# Antibody Fv variants against a HicB-like antitoxin

The target is a HicB-like antitoxin domain-containing protein from Exiguobacterium.

Target sequence: MQKFKYYAVITPDLEDGGFLVRFPDLENVYTEGETLLESVKHAEEVLESMLEVMIDYNDEFSPPSPVSEITIAEGESLVAVEVNVTPKGTTGDFRR

Starting Fv, with heavy chain (HC) and light chain (LC) each numbered sequentially: VH: EVQLQESGPSLVKPSQTLSLTCSVTGDSIYSGFWSWIRKFPGNKLEYMGYILKSGLTMYHPSLKSRISITRDTSKNQHYLQLSSVTTEDTATYYCANYNFNYWGEGTLVTVSA VL: DIVLTQSPATLSVTPGDSVSLSCRASQSVGSNLHWYQQKSHESPRLLIKYASKLVSGIPSRFSGSGSGTDFTLSINSVETEDFGMYFCQQPNIASVTFGGGTKLEIK

Predicted structure:
């Protein structure tokens, strides 16, 4: 089991309502929610799932940036998201 | 090696629901992330949405009122339903993995009277 | 949605020519842009991820460059197997979009 902690940026969706979630260090990891609290829950789910599959496929991904390096716009929220991922022995390092 | 294969009817009448299955086969334990994409005549690709192992879905905003993606993890399958189809939904439908480096072969679905 | 505009729509070349294909995003995507090749009767194949990272198994004559809104796929010395469709993609899974494609065809 590995512990990962990344910052998510949550942005109100002024056109469609709700909130959009992105991870500055994980450019392919996004989700949304109808409320801010739901968006945080979805951020945890998508981060865990995406890290799981990236580890399973031995894909590269960036380490987390310090909070001081993350810039957010007015109206955005910054949230620390912590997840635990259990590596699957059958998929690790097959590329090596 | 992971393989993805789409299946379902090739002809659907307007106003009906298009239903497709993506079957995942190969040596991997498929655990994570399933996407649907379609390619219209004229080679335009449109991302339709995804479903996670947890059941969390995300759909293209233009499709939200008509689309449902579901899965059965015990069968390594995920499913696309698109309701109230019109001839504009005629396309080749693909399933793909999270980073789009494995795609199914695609299945052409024609919507016509 | 982020609109990706590819140009030209069709590029006619002779094998051995070097070419560049353009993709422009309606707003910045950073380096978060991928390139795909699709030959007739085949599914798309990922060539370049994150603007410039060549996918394992793809020939080194393919390269990508750009960031923000302007991106380029380059093919150094086109081979006969390179003819087909090329798509750019921004993979923001909230609103994943593809470009309209460039057809690379033999002159």
């Amino acid at each position: 089991m590995q512990k990962f902690k990344y910052y998510a940026v949550i942005t109100p969706d002024l056109e469609d309502g709700g909130f959009l979630v992105r991870f500055p260090d994980l450019e392919n990891v996004y989700t949304e929610g109808e409320t801010l609290l739901e968006s945080v829950k979805h951020a945890e789910e998508v981060l865990e799932s995406m890290l799981e599959v990236m580890i399973d496929y031995n894909d590269e991904f960036s380490p987390p940036s310090p909070v001081s390096e993350i810039t957010i716009a007015e109206g955005e929220s910054l949230v620390a998201v912590e997840v635990n991922v259990t590596p699957k022995g059958t998929t690790g390092d097959f590329r090596r | 090696e992971v393989q993805l294969q789409e299946s379902g009817p090739s002809l659907v009448k307007p106003s009906q629901t298009l239903s497709l299955t993506c079957s995942v086969t190969g040596d991997s334990i498929y655990s994570g992330f399933w996407s649907w994409i379609r390619k219209f005549p004229g080679n335009k690709l449109e991302y339709m949405g995804y479903i996670l192992k947890s059941g969390l879905t995300m759909y293209h905003p233009s499709l939200k009122s008509r689309i449902s993606i579901t899965r059965d993890t015990s069968k390594n399958q995920h499913y696309l339903q698109l309701s109230s189809v019109t001839t504009e939904d005629t396309a080749t439908y693909y399933c793909a993995n999270y980073n789009f480096n494995y795609w199914g072969e695609g299945t052409l679905v024609t919507v016509s009277a | 949605d982020i609109v990706l505009t590819q140009s030209p729509a069709t590029l006619s070349v002779t094998p051995g020519d070097s070419v560049s294909l353009s993709c422009r995003a309606s707003q910045s995507v950073g380096s978060n842009l991928h390139w795909y090749q699709q030959k007739s009767h085949e599914s798309p194949r990922l060539l370049i991820k994150y603007a410039s990272k060549l996918v394992s198994g793809i020939p080194s004559r393919f390269s990508g460059s750009g960031s923000g809104t302007d991106f380029t796929l380059s093919i150094n010395s086109v081979e006969t197997e390179d003819f087909g469709m090329y798509f750019c993609q921004q993979p923001n899974i909230a609103s994943v979009t593809f470009g309209g494609g460039t057809k690379l065809e033999i002159k």

All structures and binding effects here are computed predictions, not measurements, and may be mistaken.

## The CDR2 loops and their neighbors

Variant 1 makes HC I29G/Y50H/L56F in the starting Fv, which serves as the baseline until a variant improves on it. HC I29 grazes target K88, HC Y50 hydrogen-bonds to the backbone of target Y30, and HC L56 rests on target H42. Predicted binding is much weaker, and the variant is dropped. No reliable pose emerges, so the loss cannot be traced to any one substitution.

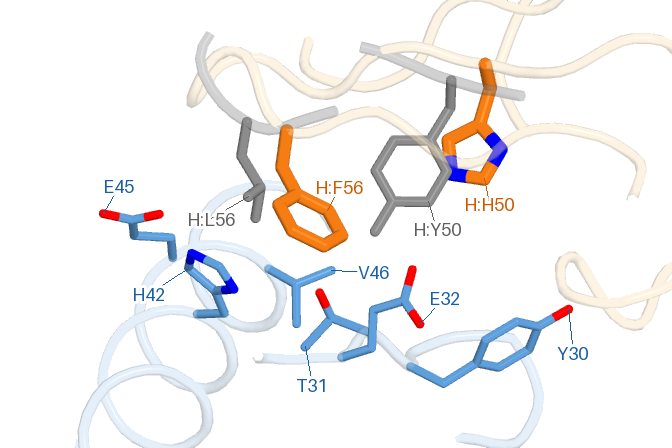
HC L56F and Y50H near target Y30, H42 and V46, with old side chains in gray, new ones in orange and target residues in blue. Throughout, dashed lines are the polar contacts of just the one model drawn; some don't hold up in repeat predictions, and the text doesn't count them.

Variant 2, LC K53S, shortens a lysine that just reaches target E60. Predicted binding is about the same, and the baseline stays. The serine has no lasting target contact, which suggests that the lysine contributes little in this design.

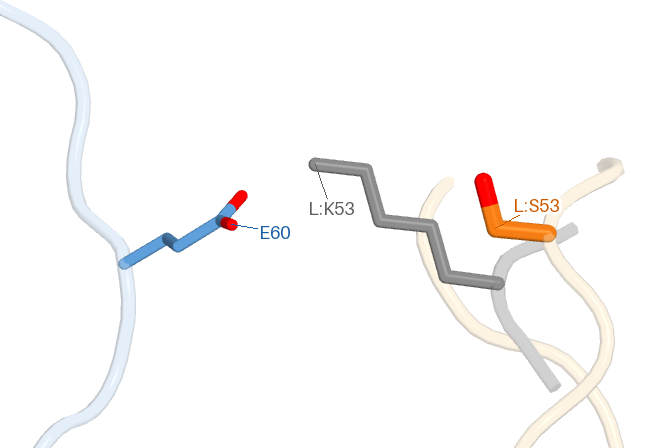
LC K53S beside target E60.

Variant 3 combines HC L52D/M58F with LC Y50F. HC L52 packs against target V46 and S49, HC M58 lies on target T31 and E32, and LC Y50 both packs against and hydrogen-bonds to target N28. The result is far weaker predicted binding, with no dependable pose. An aspartate facing a valine on an acid-rich helix is a plausible cause, but the bulkier HC F58 and the missing LC hydroxyl could also matter.

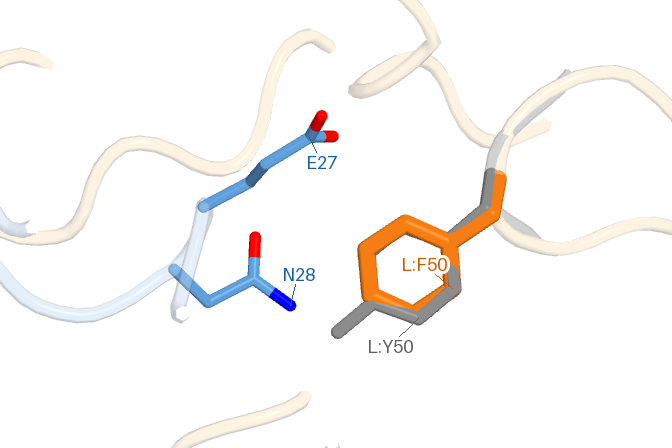
LC Y50F near target E27 and N28, with the variant overlaid on the baseline pose.

In variant 4, LC A94M lengthens a residue with no persistent target contact. Predicted binding hardly moves, so alanine stays. The methionine does reach target L20, but this extra hydrophobic contact apparently adds little.

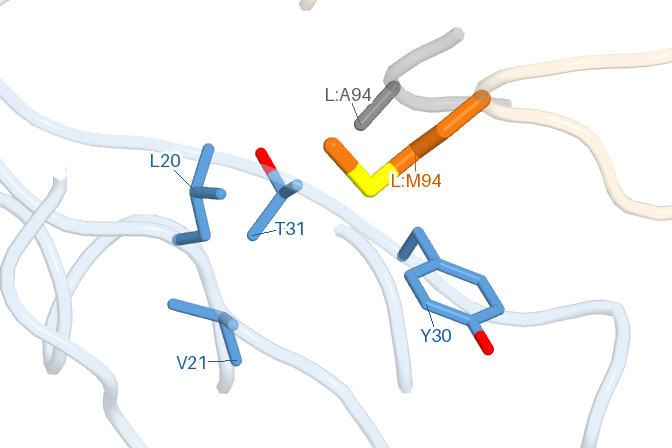
LC A94M near target L20, V21, Y30 and T31.

## The helix face and the E27–Y30 segment

Variant 5 is HC Y98K. This CDR3 tyrosine covers target M50, V53, M54 and Y57 and hydrogen-bonds to target D59. Predicted binding becomes much weaker, and the baseline is retained. The complex cannot be modelled with confidence. In this baseline the ring is the main cover for a hydrophobic patch on the target helix, and a flexible, charged side chain probably cannot take over that job.

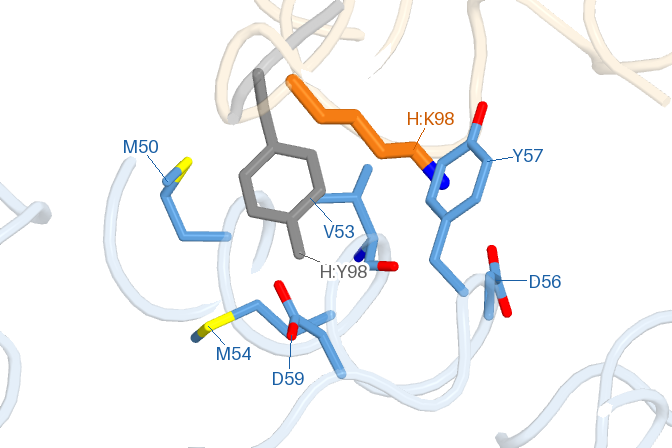
HC Y98K near target M50, V53, M54, Y57 and D59, with the variant overlaid on the baseline pose.

Variant 6 joins HC L56F to LC Y50R/I93R. The original residues touch, respectively, target H42, target N28, and target V29 and Y30. Predicted binding is weaker, and the variant is set aside. The Fv shifts: HC F56 sits on target T31 and V46, LC R50 forms a salt bridge with target D59, and LC R93 lies against target N28. HC Y50 and S54 lose their hydrogen bonds to target Y30 and E45, and HC L52 leaves target V46. The new salt bridge and added HC packing on target M50 and V53 seem not to repay that disruption.

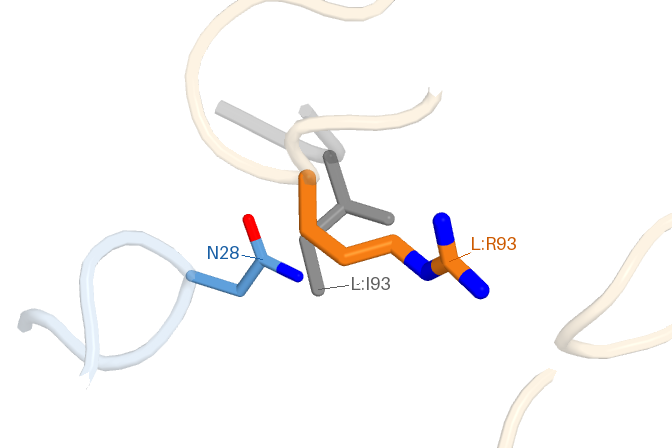
LC I93R beside target N28, with the baseline Fv overlaid on the variant's pose.

Variant 7 carries HC L56A/N101V and LC N32L. HC L56 contacts target H42, HC N101 has no regular partner, and LC N32 packs against and hydrogen-bonds to target E27. This combination gives much weaker predicted binding and no trustworthy pose. Leucine cannot form side-chain hydrogen bonds to the acidic loop, and alanine may fall short of target H42, but neither effect is isolated.

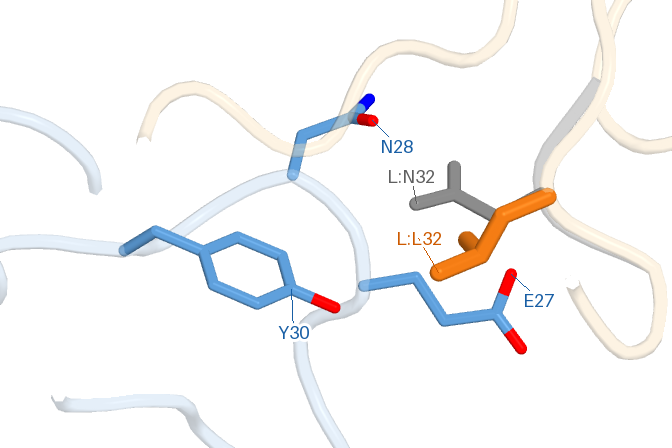
LC N32L near target E27, N28 and Y30, with the variant overlaid on the baseline pose.

Variant 8 pairs HC Y50V with LC S31T/I93L. HC Y50 bonds to the target Y30 backbone, LC S31 brushes target E27, and LC I93 packs against target V29 and Y30. Predicted binding is essentially unchanged, as is the baseline. HC V50 and LC T31 make no stable contact, while LC L93 forms a main-chain hydrogen bond with target N28. LC A94 gains packing on target Y30, and HC K53 and S54 on target E52 and E45, though HC M58 leaves target E32. The gains may offset the losses, and the HC Y50 hydrogen bond looks dispensable here.

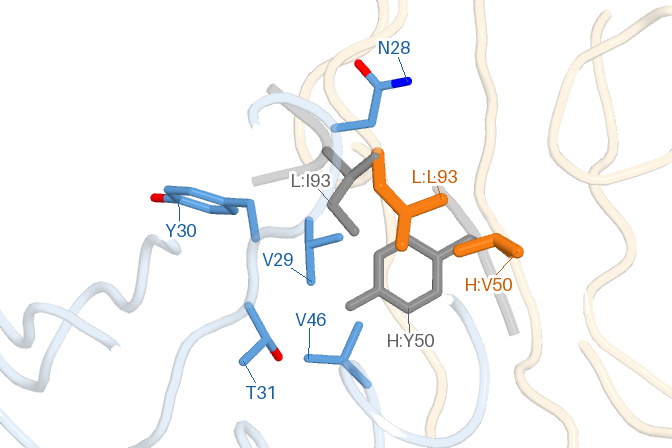
LC I93L and HC Y50V near target N28, V29 and Y30.

Variant 9 is HC Y30R/Y50W/L56V. HC Y30 only skims target Y57, while HC Y50 and L56 contact the target Y30 backbone and target H42. Predicted binding stays level, and nothing is carried forward. HC R30 forms salt bridges with target E52 and D56, bonds to the target T86 backbone and packs against target K88. HC W50 lies on target Y30, and HC V56 keeps the contact with target H42. The exposed salt bridges may barely repay the cost of shedding water, or the other substitutions may cancel a gain.

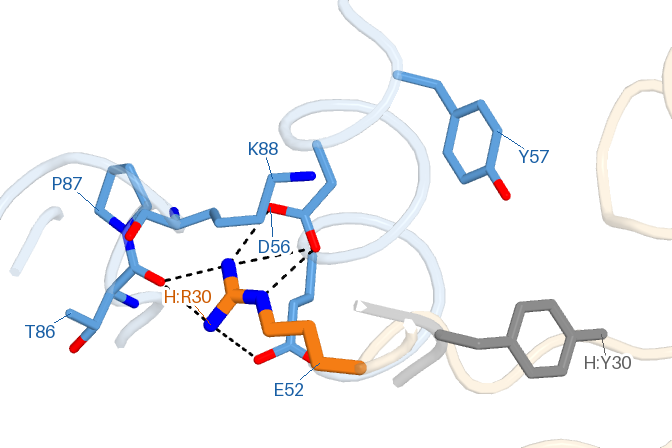
HC Y30R among target E52, D56, T86 and K88.

## The CDR3 loops and the acidic rim

Variant 10, HC N99V, replaces an asparagine that hydrogen-bonds to target D59. There is no appreciable change in predicted binding, so the baseline holds. The valine only grazes target D59, and HC F33 gains contact with target V46. Position 99 apparently does not need to be polar.

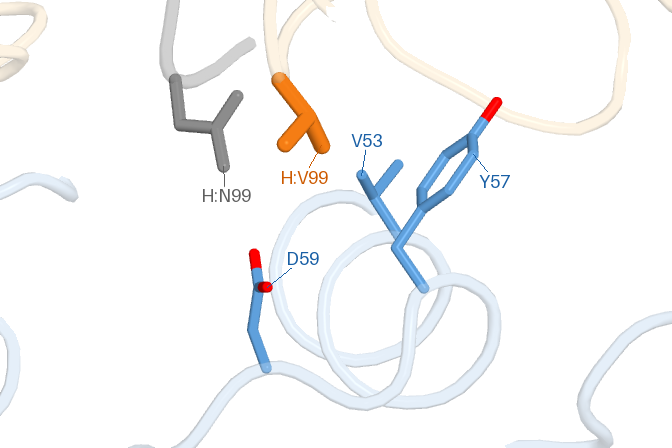
HC N99V near target V53, Y57 and D59.

Variant 11 combines HC L52I/N99L with LC N32H. HC L52 lies on target V46 and S49, HC N99 bonds to target D59, and LC N32 bonds to target E27. Predicted binding is stronger, and this becomes the baseline.

HC I52 packs against target E45 and S49, and HC F33 adds contacts with target V46 and S49. LC H32 keeps packing and a hydrogen bond at target E27. HC L99 reaches target V53 and Y57, while HC Y98 leaves those residues and target M54, stays on target M50 and bonds to the target N28 backbone. Leucine, longer than valine, may be better able to cover the hydrophobic patch, although the three substitutions share the credit.

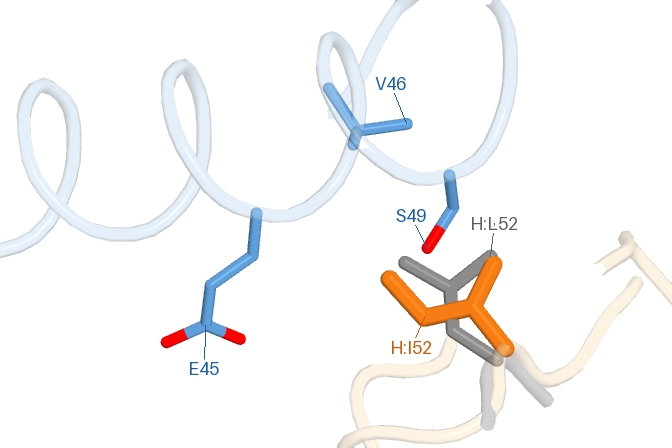
HC L52I beside target E45, V46 and S49.

Variant 12 makes LC P91I, at a proline that now has only marginal contact with target N28. Again predicted binding is stronger, and the substitution joins the baseline. The isoleucine packs against target N28. A branched side chain probably fills this space better, and removing proline may also let the loop adjust.

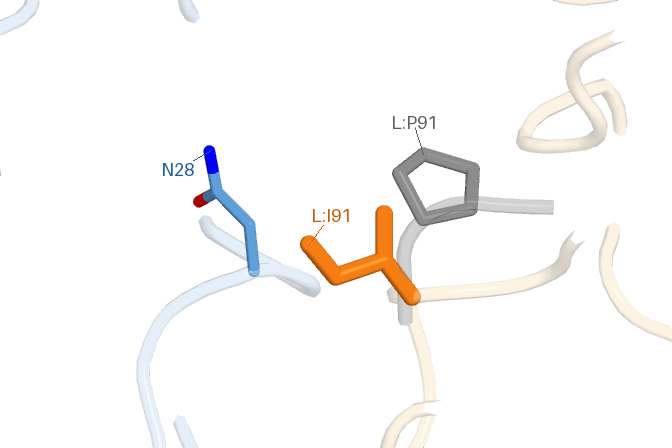
LC P91I beside target N28.

Variant 13 is LC Y50N. In the current baseline, this tyrosine sits at the fringe of target D59 and E60. Predicted binding is comparable, and tyrosine is kept. The asparagine finds no steady partner, while elsewhere HC D27 gains a salt bridge to target K88. The ring seems to contribute little in this pose.

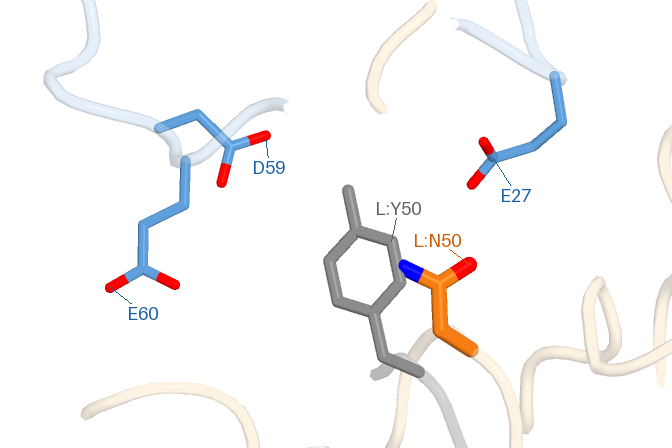
LC Y50N near target E27, D59 and E60.

## The pockets at H42 and N28

Variant 14, HC L56Y, puts an aromatic ring in place of the leucine on target H42. Predicted binding is far weaker, so leucine stays. The tyrosine packs against target T31, H42 and V46 and hydrogen-bonds to target T31, but HC Y98 loses its bond to the target N28 backbone. Despite the added contacts, a ring wedged between strand and helix may disturb the fit elsewhere. That reading also fits both variants containing HC L56F.

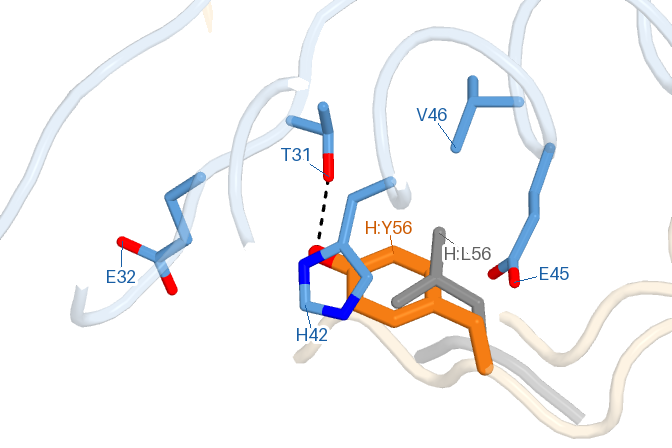
HC L56Y among target T31, H42 and V46.

Variant 15 combines HC Y98K with LC I91T/I93S. HC Y98 now touches target M50 and bonds to the target N28 backbone, LC I91 packs against target N28, and LC I93 grazes target E27. Predicted binding is stronger, making this the new baseline.

HC K98 packs against target N28, Y30 and M50 and hydrogen-bonds to both the side chain and backbone of target N28. LC T91 preserves the packing there, LC S93 lightly touches target R22 and E27, and HC L99 extends onto target M54. The contrast with variant 5 probably reflects context: with HC L99 covering the hydrophobic patch, position 98 is free to serve the polar loop. The LC substitutions may also contribute.

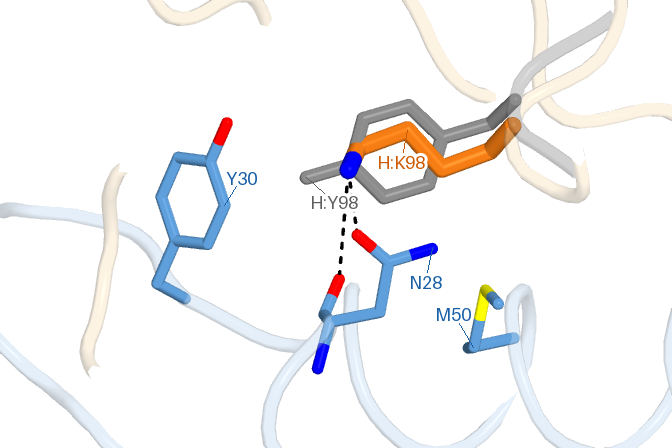
HC Y98K beside target N28, Y30 and M50.

Variant 16, HC F100V, shrinks a residue that has only slight contact with target N28. Predicted binding turns out much weaker, and the baseline stands. The valine makes no lasting contact and the pose shifts, breaking hydrogen bonds from HC K98 to target N28 and from HC D27 to target Y57. The phenylalanine probably supports the shape of HC CDR3 or the pairing of the chains.

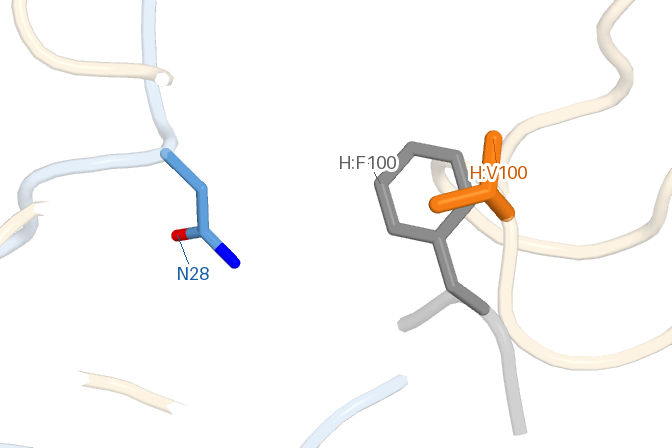
HC F100V near target N28.

Variant 17 carries HC D27A/F100H and LC N92M. HC D27 hydrogen-bonds to target Y57 and forms a salt bridge with target K88, while HC F100 and LC N92 brush target N28 and E27, respectively. With these substitutions predicted binding is far weaker, and they are discarded. No credible pose is found. Losing the aspartate's polar contacts or the phenylalanine's hydrophobic support could each explain the result.

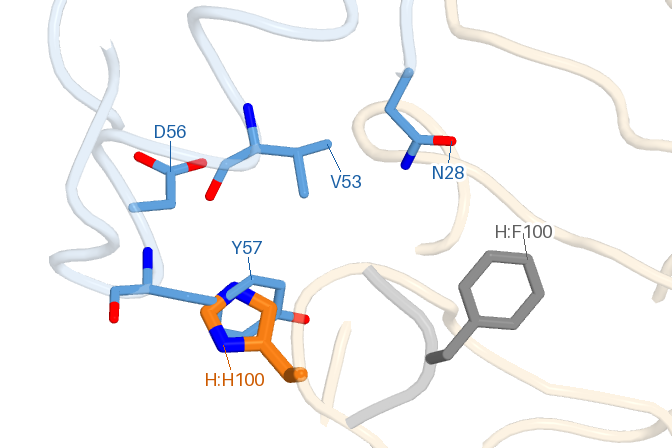
HC F100H near target N28, V53 and Y57, with the variant overlaid on the baseline pose.

## The interface as a whole

The best design is variant 15, which differs from the start by HC L52I/Y98K/N99L and LC N32H/P91T/I93S. Its interface is modelled with confidence, and its predicted binding is much stronger than that of the starting Fv.

Final Fv sequence: VH: EVQLQESGPSLVKPSQTLSLTCSVTGDSIYSGFWSWIRKFPGNKLEYMGYIIKSGLTMYHPSLKSRISITRDTSKNQHYLQLSSVTTEDTATYYCANKLFNYWGEGTLVTVSA VL: DIVLTQSPATLSVTPGDSVSLSCRASQSVGSHLHWYQQKSHESPRLLIKYASKLVSGIPSRFSGSGSGTDFTLSINSVETEDFGMYFCQQTNSASVTFGGGTKLEIK

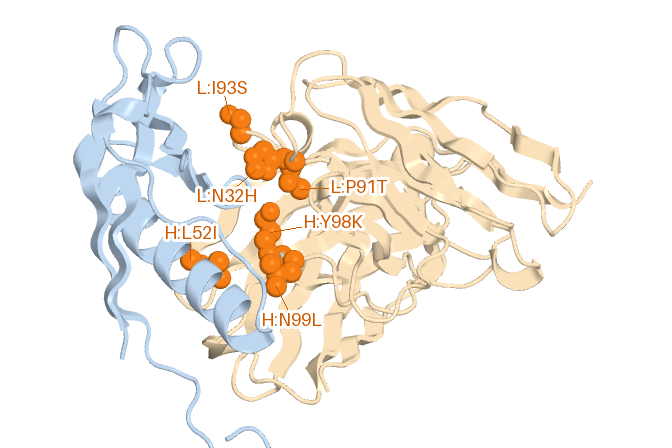
The final complex, with the target in pale blue, the Fv in pale orange and side chains that differ from the start as orange spheres.

The predictions favor hydrophobic cover on the target helix. Leucine at HC 99 spans target M50, V53, M54 and Y57, flanked by HC F33 and I52 toward target S49 and by HC V2 and Y102 on target Y57. At target H42, they favor a modest aliphatic residue at HC 56, with leucine retained and valine tolerated in one combination. Behind the interface, they favor keeping HC F100.

On the target's E27–Y30 segment, the predictions favor close packing combined with hydrogen bonds. HC K98 and a branched residue at LC 91 meet target N28, LC H32 meets target E27, and HC Y50 and M58 cover target Y30. Complementary charges line the rim: HC K53 with target E48 and E52, HC K64 with target E32, LC K49 and K53 with target D59 and E60, and HC D27 with target K88. Most of these pairs are untested on their own, and variants that add rim salt bridges show no predicted gain.

The predictions argue against an aromatic residue at HC 56, a small one at HC 100, and lysine at HC 98 unless a neighbor covers the hydrophobic patch. More tentatively, since these appear only in combinations, they disfavor an acid at HC 52, a nonpolar residue at LC 32 and removal of the acid at HC 27.